The target is a zinc-ribbon domain-containing protein from a Deltaproteobacteria bacterium: MSKEGRTPCPECGATNRARALYCLACGAKLTRPAPPVTQTRVDARRLRGWMACFDFDQTGETFLLREGQNVLGAEPREATVLLAAGQGQVAPRHGALRVEPDGGAWATPLDGELRVNGEALPRAGGPLRDGDTLGVGAYTLTVKLLS

The starting design is a 92-residue minibinder: NNYSEYIMILNLALLTIGGKKAALAEAFYRGRLYRLSFLVDGEKVYISHDGNRYVFDLAKDRYISFKGKASDEEREDVHHIAYHIIKILRQQ

A model of the two together, with the target as the first chain:
Amino acid sequence: MSKEGRTPCPECGATNRARALYCLACGAKLTRPAPPVTQTRVDARRLRGWMACFDFDQTGETFLLREGQNVLGAEPREATVLLAAGQGQVAPRHGALRVEPDGGAWATPLDGELRVNGEALPRAGGPLRDGDTLGVGAYTLTVKLLS
Amino acid sequence: NNYSEYIMILNLALLTIGGKKAALAEAFYRGRLYRLSFLVDGEKVYISHDGNRYVFDLAKDRYISFKGKASDEEREDVHHIAYHIIKILRQQ
């Protein structure tokens, strides 16, 4: 059973679900309010690098690394680097990557184990270098750091 | 707390690529994570999500193209999220 009514597009006549903002057939804007936004978090810190992962999407996922602290995790409200496909294998605040202005980086386990090039990091963490492979649960992340 | 009705824009990285405004966005909406990319080229905004491609016309305030496999529901969700991000991009 349909959960909502349908509305014809005033430009092309196509039927759209009540929640549609734009007609799916012709693209015309429909007269209804957009859903509200509870949070907009703009990360304006200087870009210092990125990571790539192919474990869950064959076209690849990209994760940006900013100057300062980058919190890796599965909880949207806790992580600045969200590893959402890692449910059950990635903790809400799994680990942190600190990237310095000179391009140096340090990886610290928080609530989960971090591996660098296959080796588990101690509690105090360890250096992270350009080209390293970072393991976070089922994620295998190739790290690229700008100098 | 009913997050199914609200959009959370978790990380919005504003960029410039070849002199053109761009953005990479992570948004949580209706229990799902959306990773979107945006490129503003003149009056057109090129949007990508999970291999699906949308073209939005800023002057006409409408979508003019869709290519991909996304369901109607997923397309609607992308429209909802992109609405807010396009507004931010216009302000840049």

The binder's first strand and the loop before it pair, backbone to backbone, with target Pro36 through Asp43. Neighbouring strands reach target Glu61, Leu64 and Leu82, while the binder's helix and last strands cover a patch around target Arg19, Tyr22 and Leu24. The structures and binding effects described here are a model's predictions, presumably sensible but never measured. Every mutation is made in the binder, starting from the best version so far, called the working design.

The first mutant combines Ala13 to Asn, Glu73 to Gln and His79 to Gln, and predicted affinity rises. All three new side chains only graze the target, and the histidine's packing against target Tyr22 is lost, so the contacts do not explain the gain. The mutations are kept.

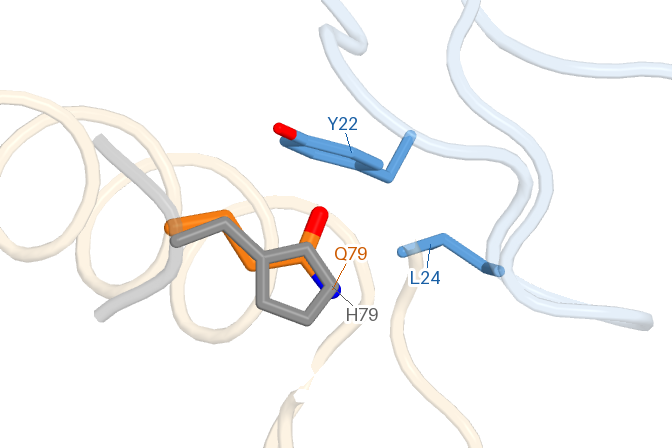
His79 to Gln beside target Tyr22 and Leu24, with the old side chain gray, the new one orange and target residues blue. In every panel, a dashed line is a polar contact in that particular model; the text follows the consensus of the predictions, so the two can differ.

With Ile9 to Val and Leu10 to Asp, predicted affinity falls. The shorter valine no longer reaches target Val37. Aspartate gains a hydrogen bond to target Gln39 but gives up leucine's contact with target Pro76, so lost nonpolar packing may be the cost.

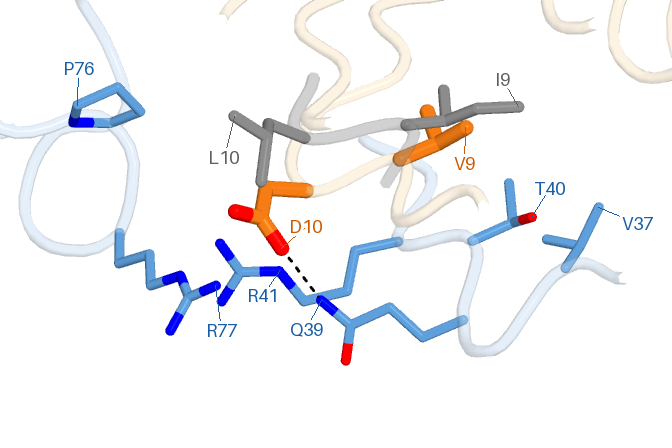
Ile9 to Val and Leu10 to Asp, near target Val37, Gln39 and Pro76.

Ile7 to Leu with Leu33 to Gln is inferior by the score. In the binder's loop, Leu7 loses packing on target Pro35 and a backbone bond to target Pro36. On the third strand, polar Gln33 largely leaves target Pro76 and Leu82. Either loss could matter.

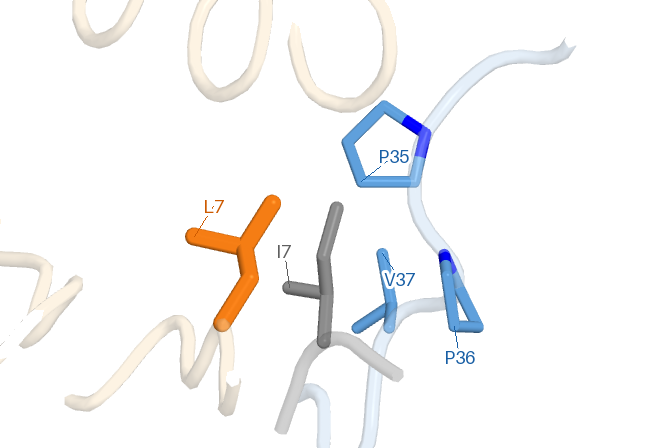
Ile7 to Leu, beside target Pro35, Pro36 and Val37.

Tyr6 to Asn and Ile9 to Gln have a positive predicted effect and are carried forward. Asn6 lets go of target Pro36 and Thr38. Whereas Ile9 pairs with the backbone of target Gln39 and Arg41, Gln9 rests against that glutamine and hydrogen-bonds to target Arg77, polar company that suits an amide. Binder Met8 takes over Ile7's backbone bond to target Thr38, suggesting that the strand pairing, or register, slips by one residue here.

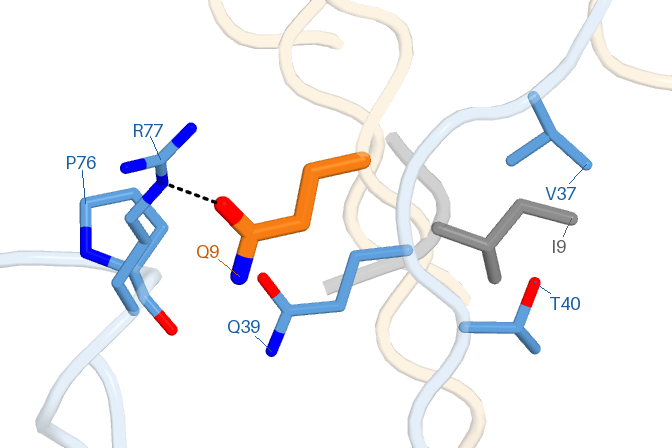
Ile9 to Gln, among target Val37, Gln39, Thr40 and Arg77.

For Leu12 to Phe with Leu33 to Asn, predicted affinity is much lower. Phe12 keeps leucine's backbone bonds and contact with target Val42, and adds target Thr40. Asn33 trades target Leu82 for Ala84, and binder Arg35 loses its salt bridge to target Glu61. The damage may come from the bulkier ring, the disturbed third strand, or both.

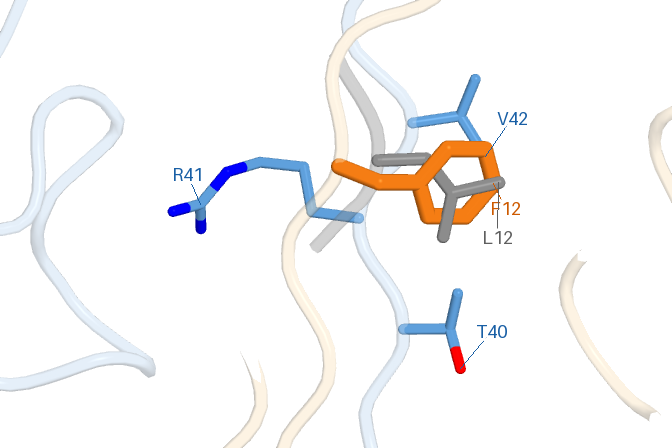
Leu12 to Phe, against target Thr40, Arg41 and Val42.

Gln9 to Val plus Tyr63 to Phe lowers predicted affinity. Phe63 preserves the tyrosine's contacts with target Tyr22 and Gly27. Val9 drops the bond to target Arg77 and restores the starting register, making it the likelier cause.

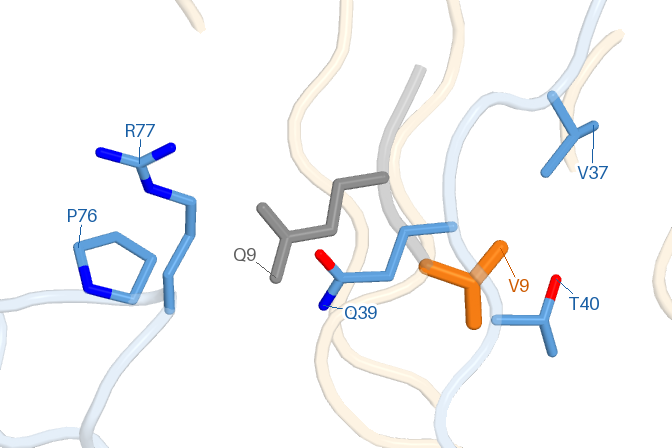
Gln9 to Val, near target Gln39, Thr40 and Arg77.

Leu12 to Tyr and Arg75 to Leu have a strongly negative predicted effect. Tyr12 still touches target Val42 but loses the backbone pairing with target Arg41 and Asp43, perhaps because a ring fits poorly here. In the helix, Leu75 stays against target Leu24 but cannot supply arginine's hydrogen bond to its backbone.

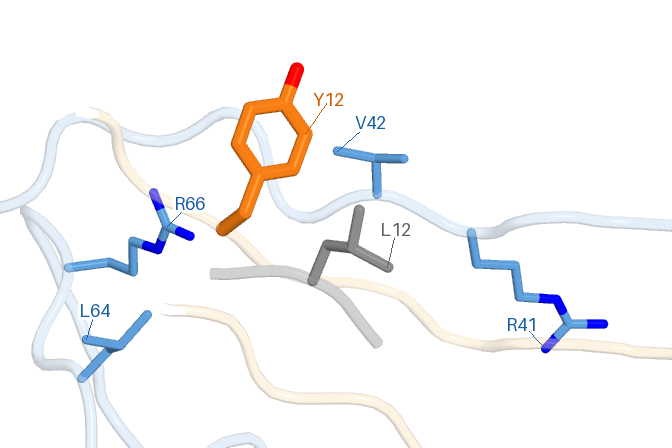
Leu12 to Tyr, with target Arg41, Val42, Leu64 and Arg66.

When Gln9 to Ile accompanies Asn13 to Asp, predicted affinity falls sharply. Ile9 returns to the starting register. In the working design, Asn13 lies against target Leu64 and hydrogen-bonds to target Arg66. Aspartate forms a salt bridge with that arginine but also sits near target Asp43, where repulsion may offset the attraction.

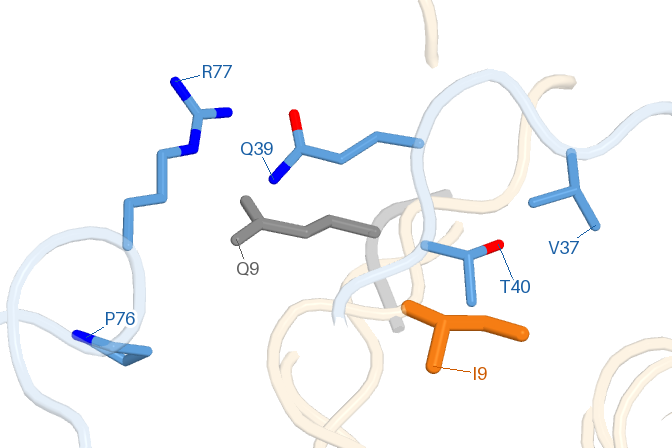
Gln9 to Ile, near target Val37, Gln39, Thr40 and Arg77.

Leu14 to Ile with His80 to Glu leaves predicted affinity about level, and the working design stands. Ile14 retains leucine's backbone bonds and its packing on target Val42 and Ala44. Glu80 loses the histidine's contacts with target Arg19 but keeps target Leu21 and Pro35. Both mutations may be tolerated, or their effects may cancel.

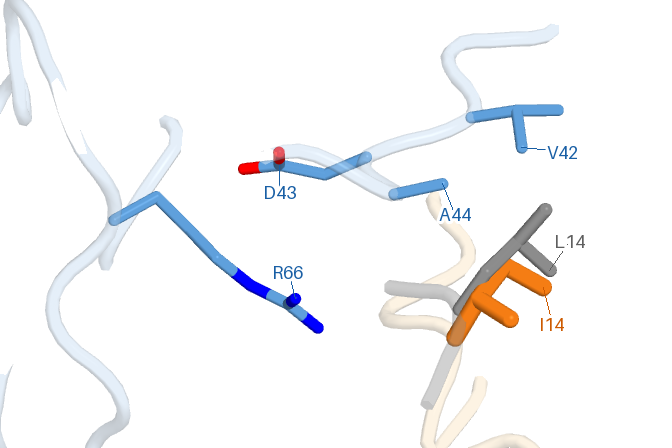
Leu14 to Ile, beside target Val42, Asp43, Ala44 and Arg66.

The mutant carrying Met8 to Arg, Leu14 to Phe and Leu15 to Pro is inferior by the score. Arg8 pairs with target Gln39 instead of Thr38, and Phe14 loses the backbone bonds to target Asp43 and Arg66. Proline, which lacks a backbone NH, may distort this end of the strand.

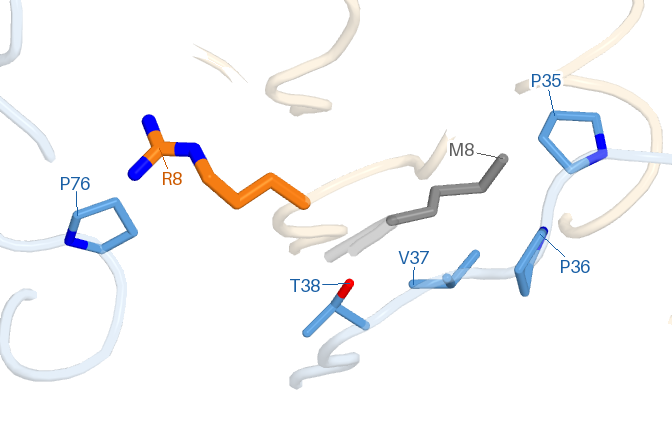
Met8 to Arg, near target Pro36, Val37, Thr38 and Pro76.

Met8 to Ile, Gln9 to Ile and Tyr63 to Phe together give much lower predicted affinity. Position 8 moves from target Val37 and Thr38 to target Pro76. Ile9 leaves target Arg77 and displaces binder Leu10 as the backbone partner of target Gln39. Phe63 again keeps its contacts, which points to the first strand.

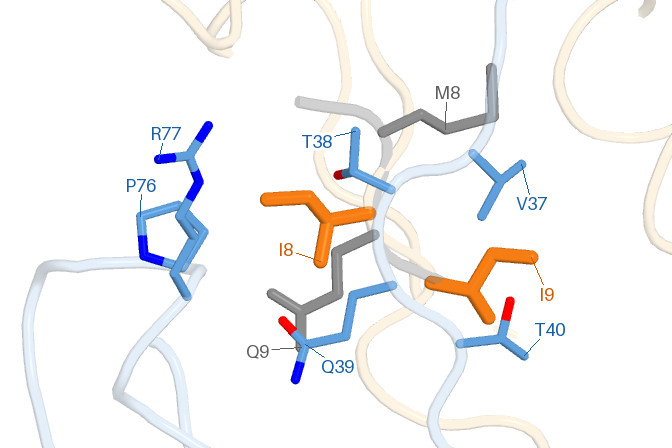
Gln9 to Ile and Met8 to Ile near target Val37, Gln39 and Pro76, with the old binder laid onto the new pose.

With Ile7 to Leu, Leu33 to Ala and Ile88 to Val, the predicted effect is negative. Positions 7 and 88 make only marginal contact before and after. The clearer loss is at position 33, where the small alanine no longer reaches target Leu82.

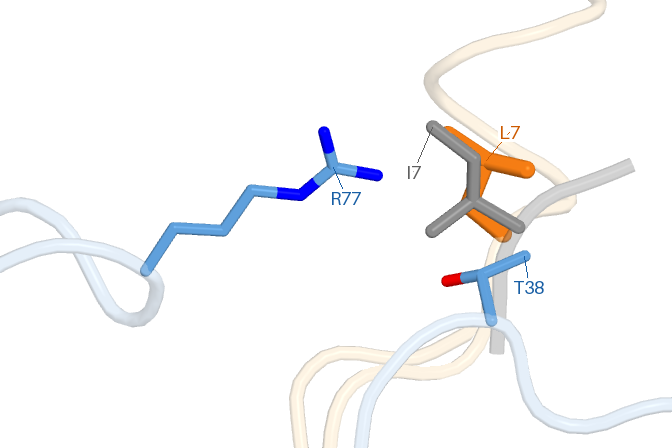
Ile7 to Leu, with target Thr38 and Arg77.

Asn13 to Glu with Leu14 to Ile brings predicted affinity down. Like aspartate, Glu13 forms a salt bridge to target Arg66 while approaching the negative charge of target Asp43 and leaving target Leu64. Ile14 holds its contacts and seemed harmless earlier, so suspicion falls on the acid.

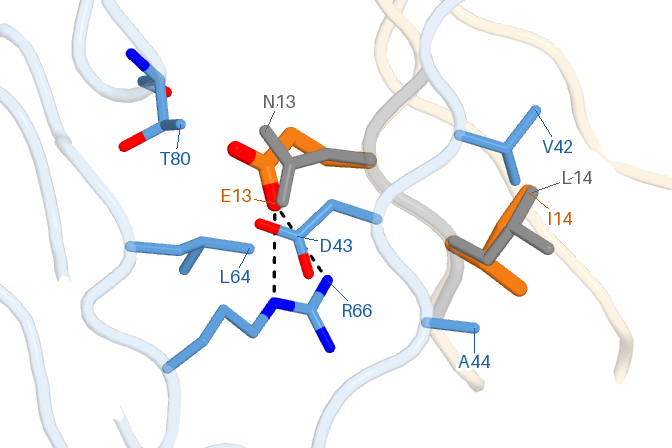
Leu14 to Ile and Asn13 to Glu, among target Val42, Asp43, Leu64 and Arg66.

Next come Asn13 to Gln, Arg35 to Phe and Ile88 to Val, and predicted affinity is lower. Gln13 leaves target Leu64 but hydrogen-bonds to target Asp43 and Arg66, and Val88 stays peripheral. Phe35 forfeits the salt bridge to target Glu61 and a bond to the backbone of target Leu82, plausibly the main cost.

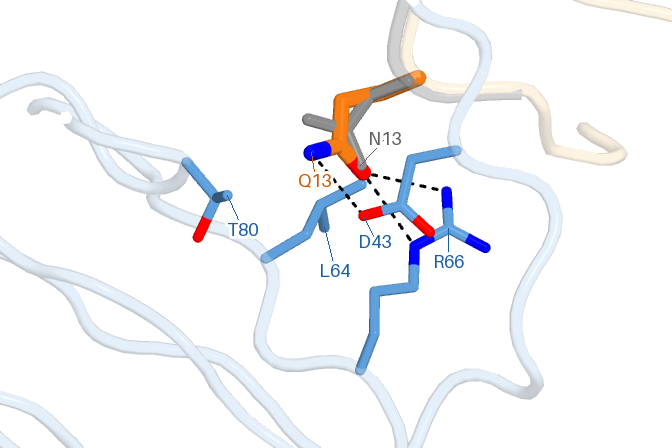
Asn13 to Gln, beside target Asp43, Leu64 and Arg66.

Leu14 to Tyr and Gln73 to Leu yield a mutant that is inferior by the score. Tyr14 keeps leucine's contacts, and Leu73 adds packing on target Arg19, so neither site explains the result. Farther away, binder Met8 loses a bond to target Thr38, and binder Gln9 comes off target Gln39.

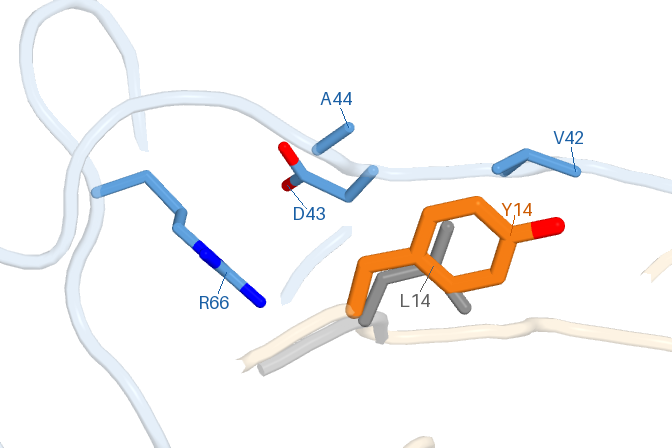
Leu14 to Tyr, against target Val42, Asp43, Ala44 and Arg66.

With Ser4 to Asp and Met8 to Gly, predicted affinity is higher, and both mutations are kept. Position 4 has no lasting target contact in either form. Gly8 gives up methionine's hold on target Val37 and Thr38, but binder Tyr3 now meets target Pro35, and binder Asn6 and Ile7 engage target Pro36. Flexible glycine may let the loop settle while the strand keeps its shifted register.

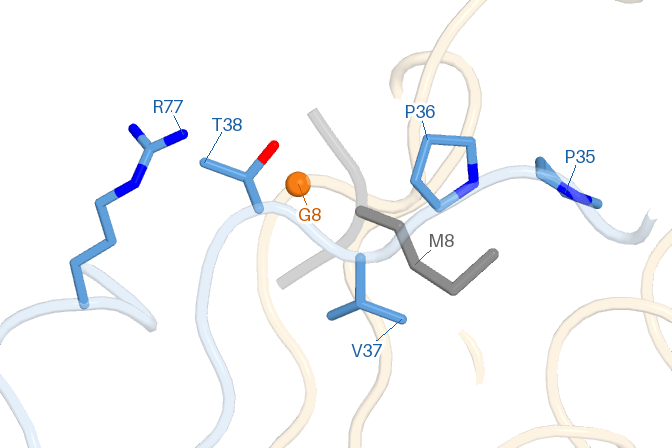
Met8 to Gly, near target Pro35, Pro36, Val37 and Thr38.

Leu10 to Tyr with Tyr63 to Trp makes predicted affinity fall steeply. In the working design, Leu10 sits against target Val37 and pairs with target Gln39 and Arg41, while Tyr63 rests on target Tyr22. The mutant cannot be placed reliably on the target, so crowding by the larger rings is only a guess.

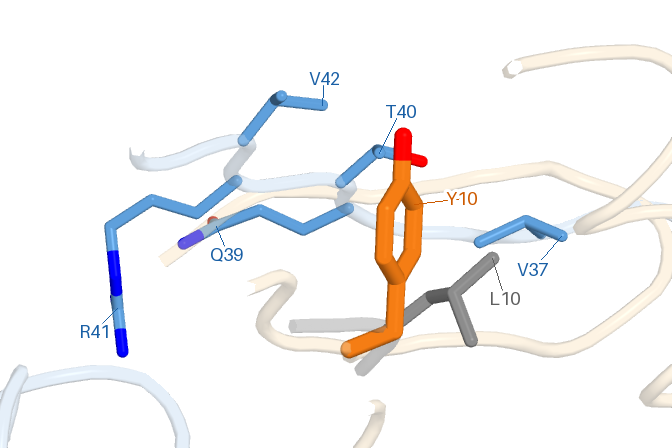
Leu10 to Tyr near target Val37, Gln39 and Arg41, with the mutant laid onto the earlier design's pose.

The best design carries Ser4 to Asp, Tyr6 to Asn, Met8 to Gly, Ile9 to Gln, Ala13 to Asn, Glu73 to Gln and His79 to Gln, and its predicted affinity is far higher than at the start: NNYDENIGQLNLNLLTIGGKKAALAEAFYRGRLYRLSFLVDGEKVYISHDGNRYVFDLAKDRYISFKGKASDQEREDVQHIAYHIIKILRQQ

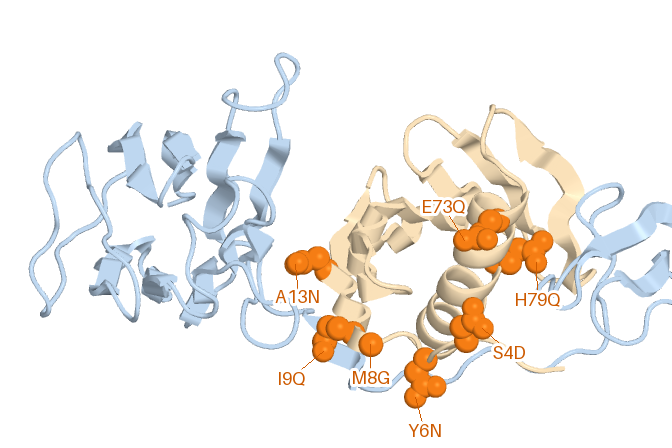
The final complex, with the target pale blue, the binder pale orange and side chains that differ from the start as orange spheres.

The predictions favor a binder whose backbone, at positions 7, 10, 12 and 14, pairs along target Pro36 to Asp43, with aliphatic side chains against target Val37, Val42 and Ala44. Between these, they favor glycine at 8, glutamine at 9 facing target Gln39 and Arg77, and neutral asparagine at 13 facing target Arg66. Binder Leu33 covers target Leu82, and binder Arg35 complements target Glu61. On the other patch, the best design keeps aromatics at 56 and 63 against target Tyr22, and acids at 76 and 77 against target Arg19, though of these only 63 is varied.

Because the mutations come in groups, each preference is an inference. The mutants predicted to bind less well suggest avoiding aromatic rings at 10, 12 and 14, valine or isoleucine at 9, acids at 10 and 13, small or polar residues at 33, and loss of the arginine at 35.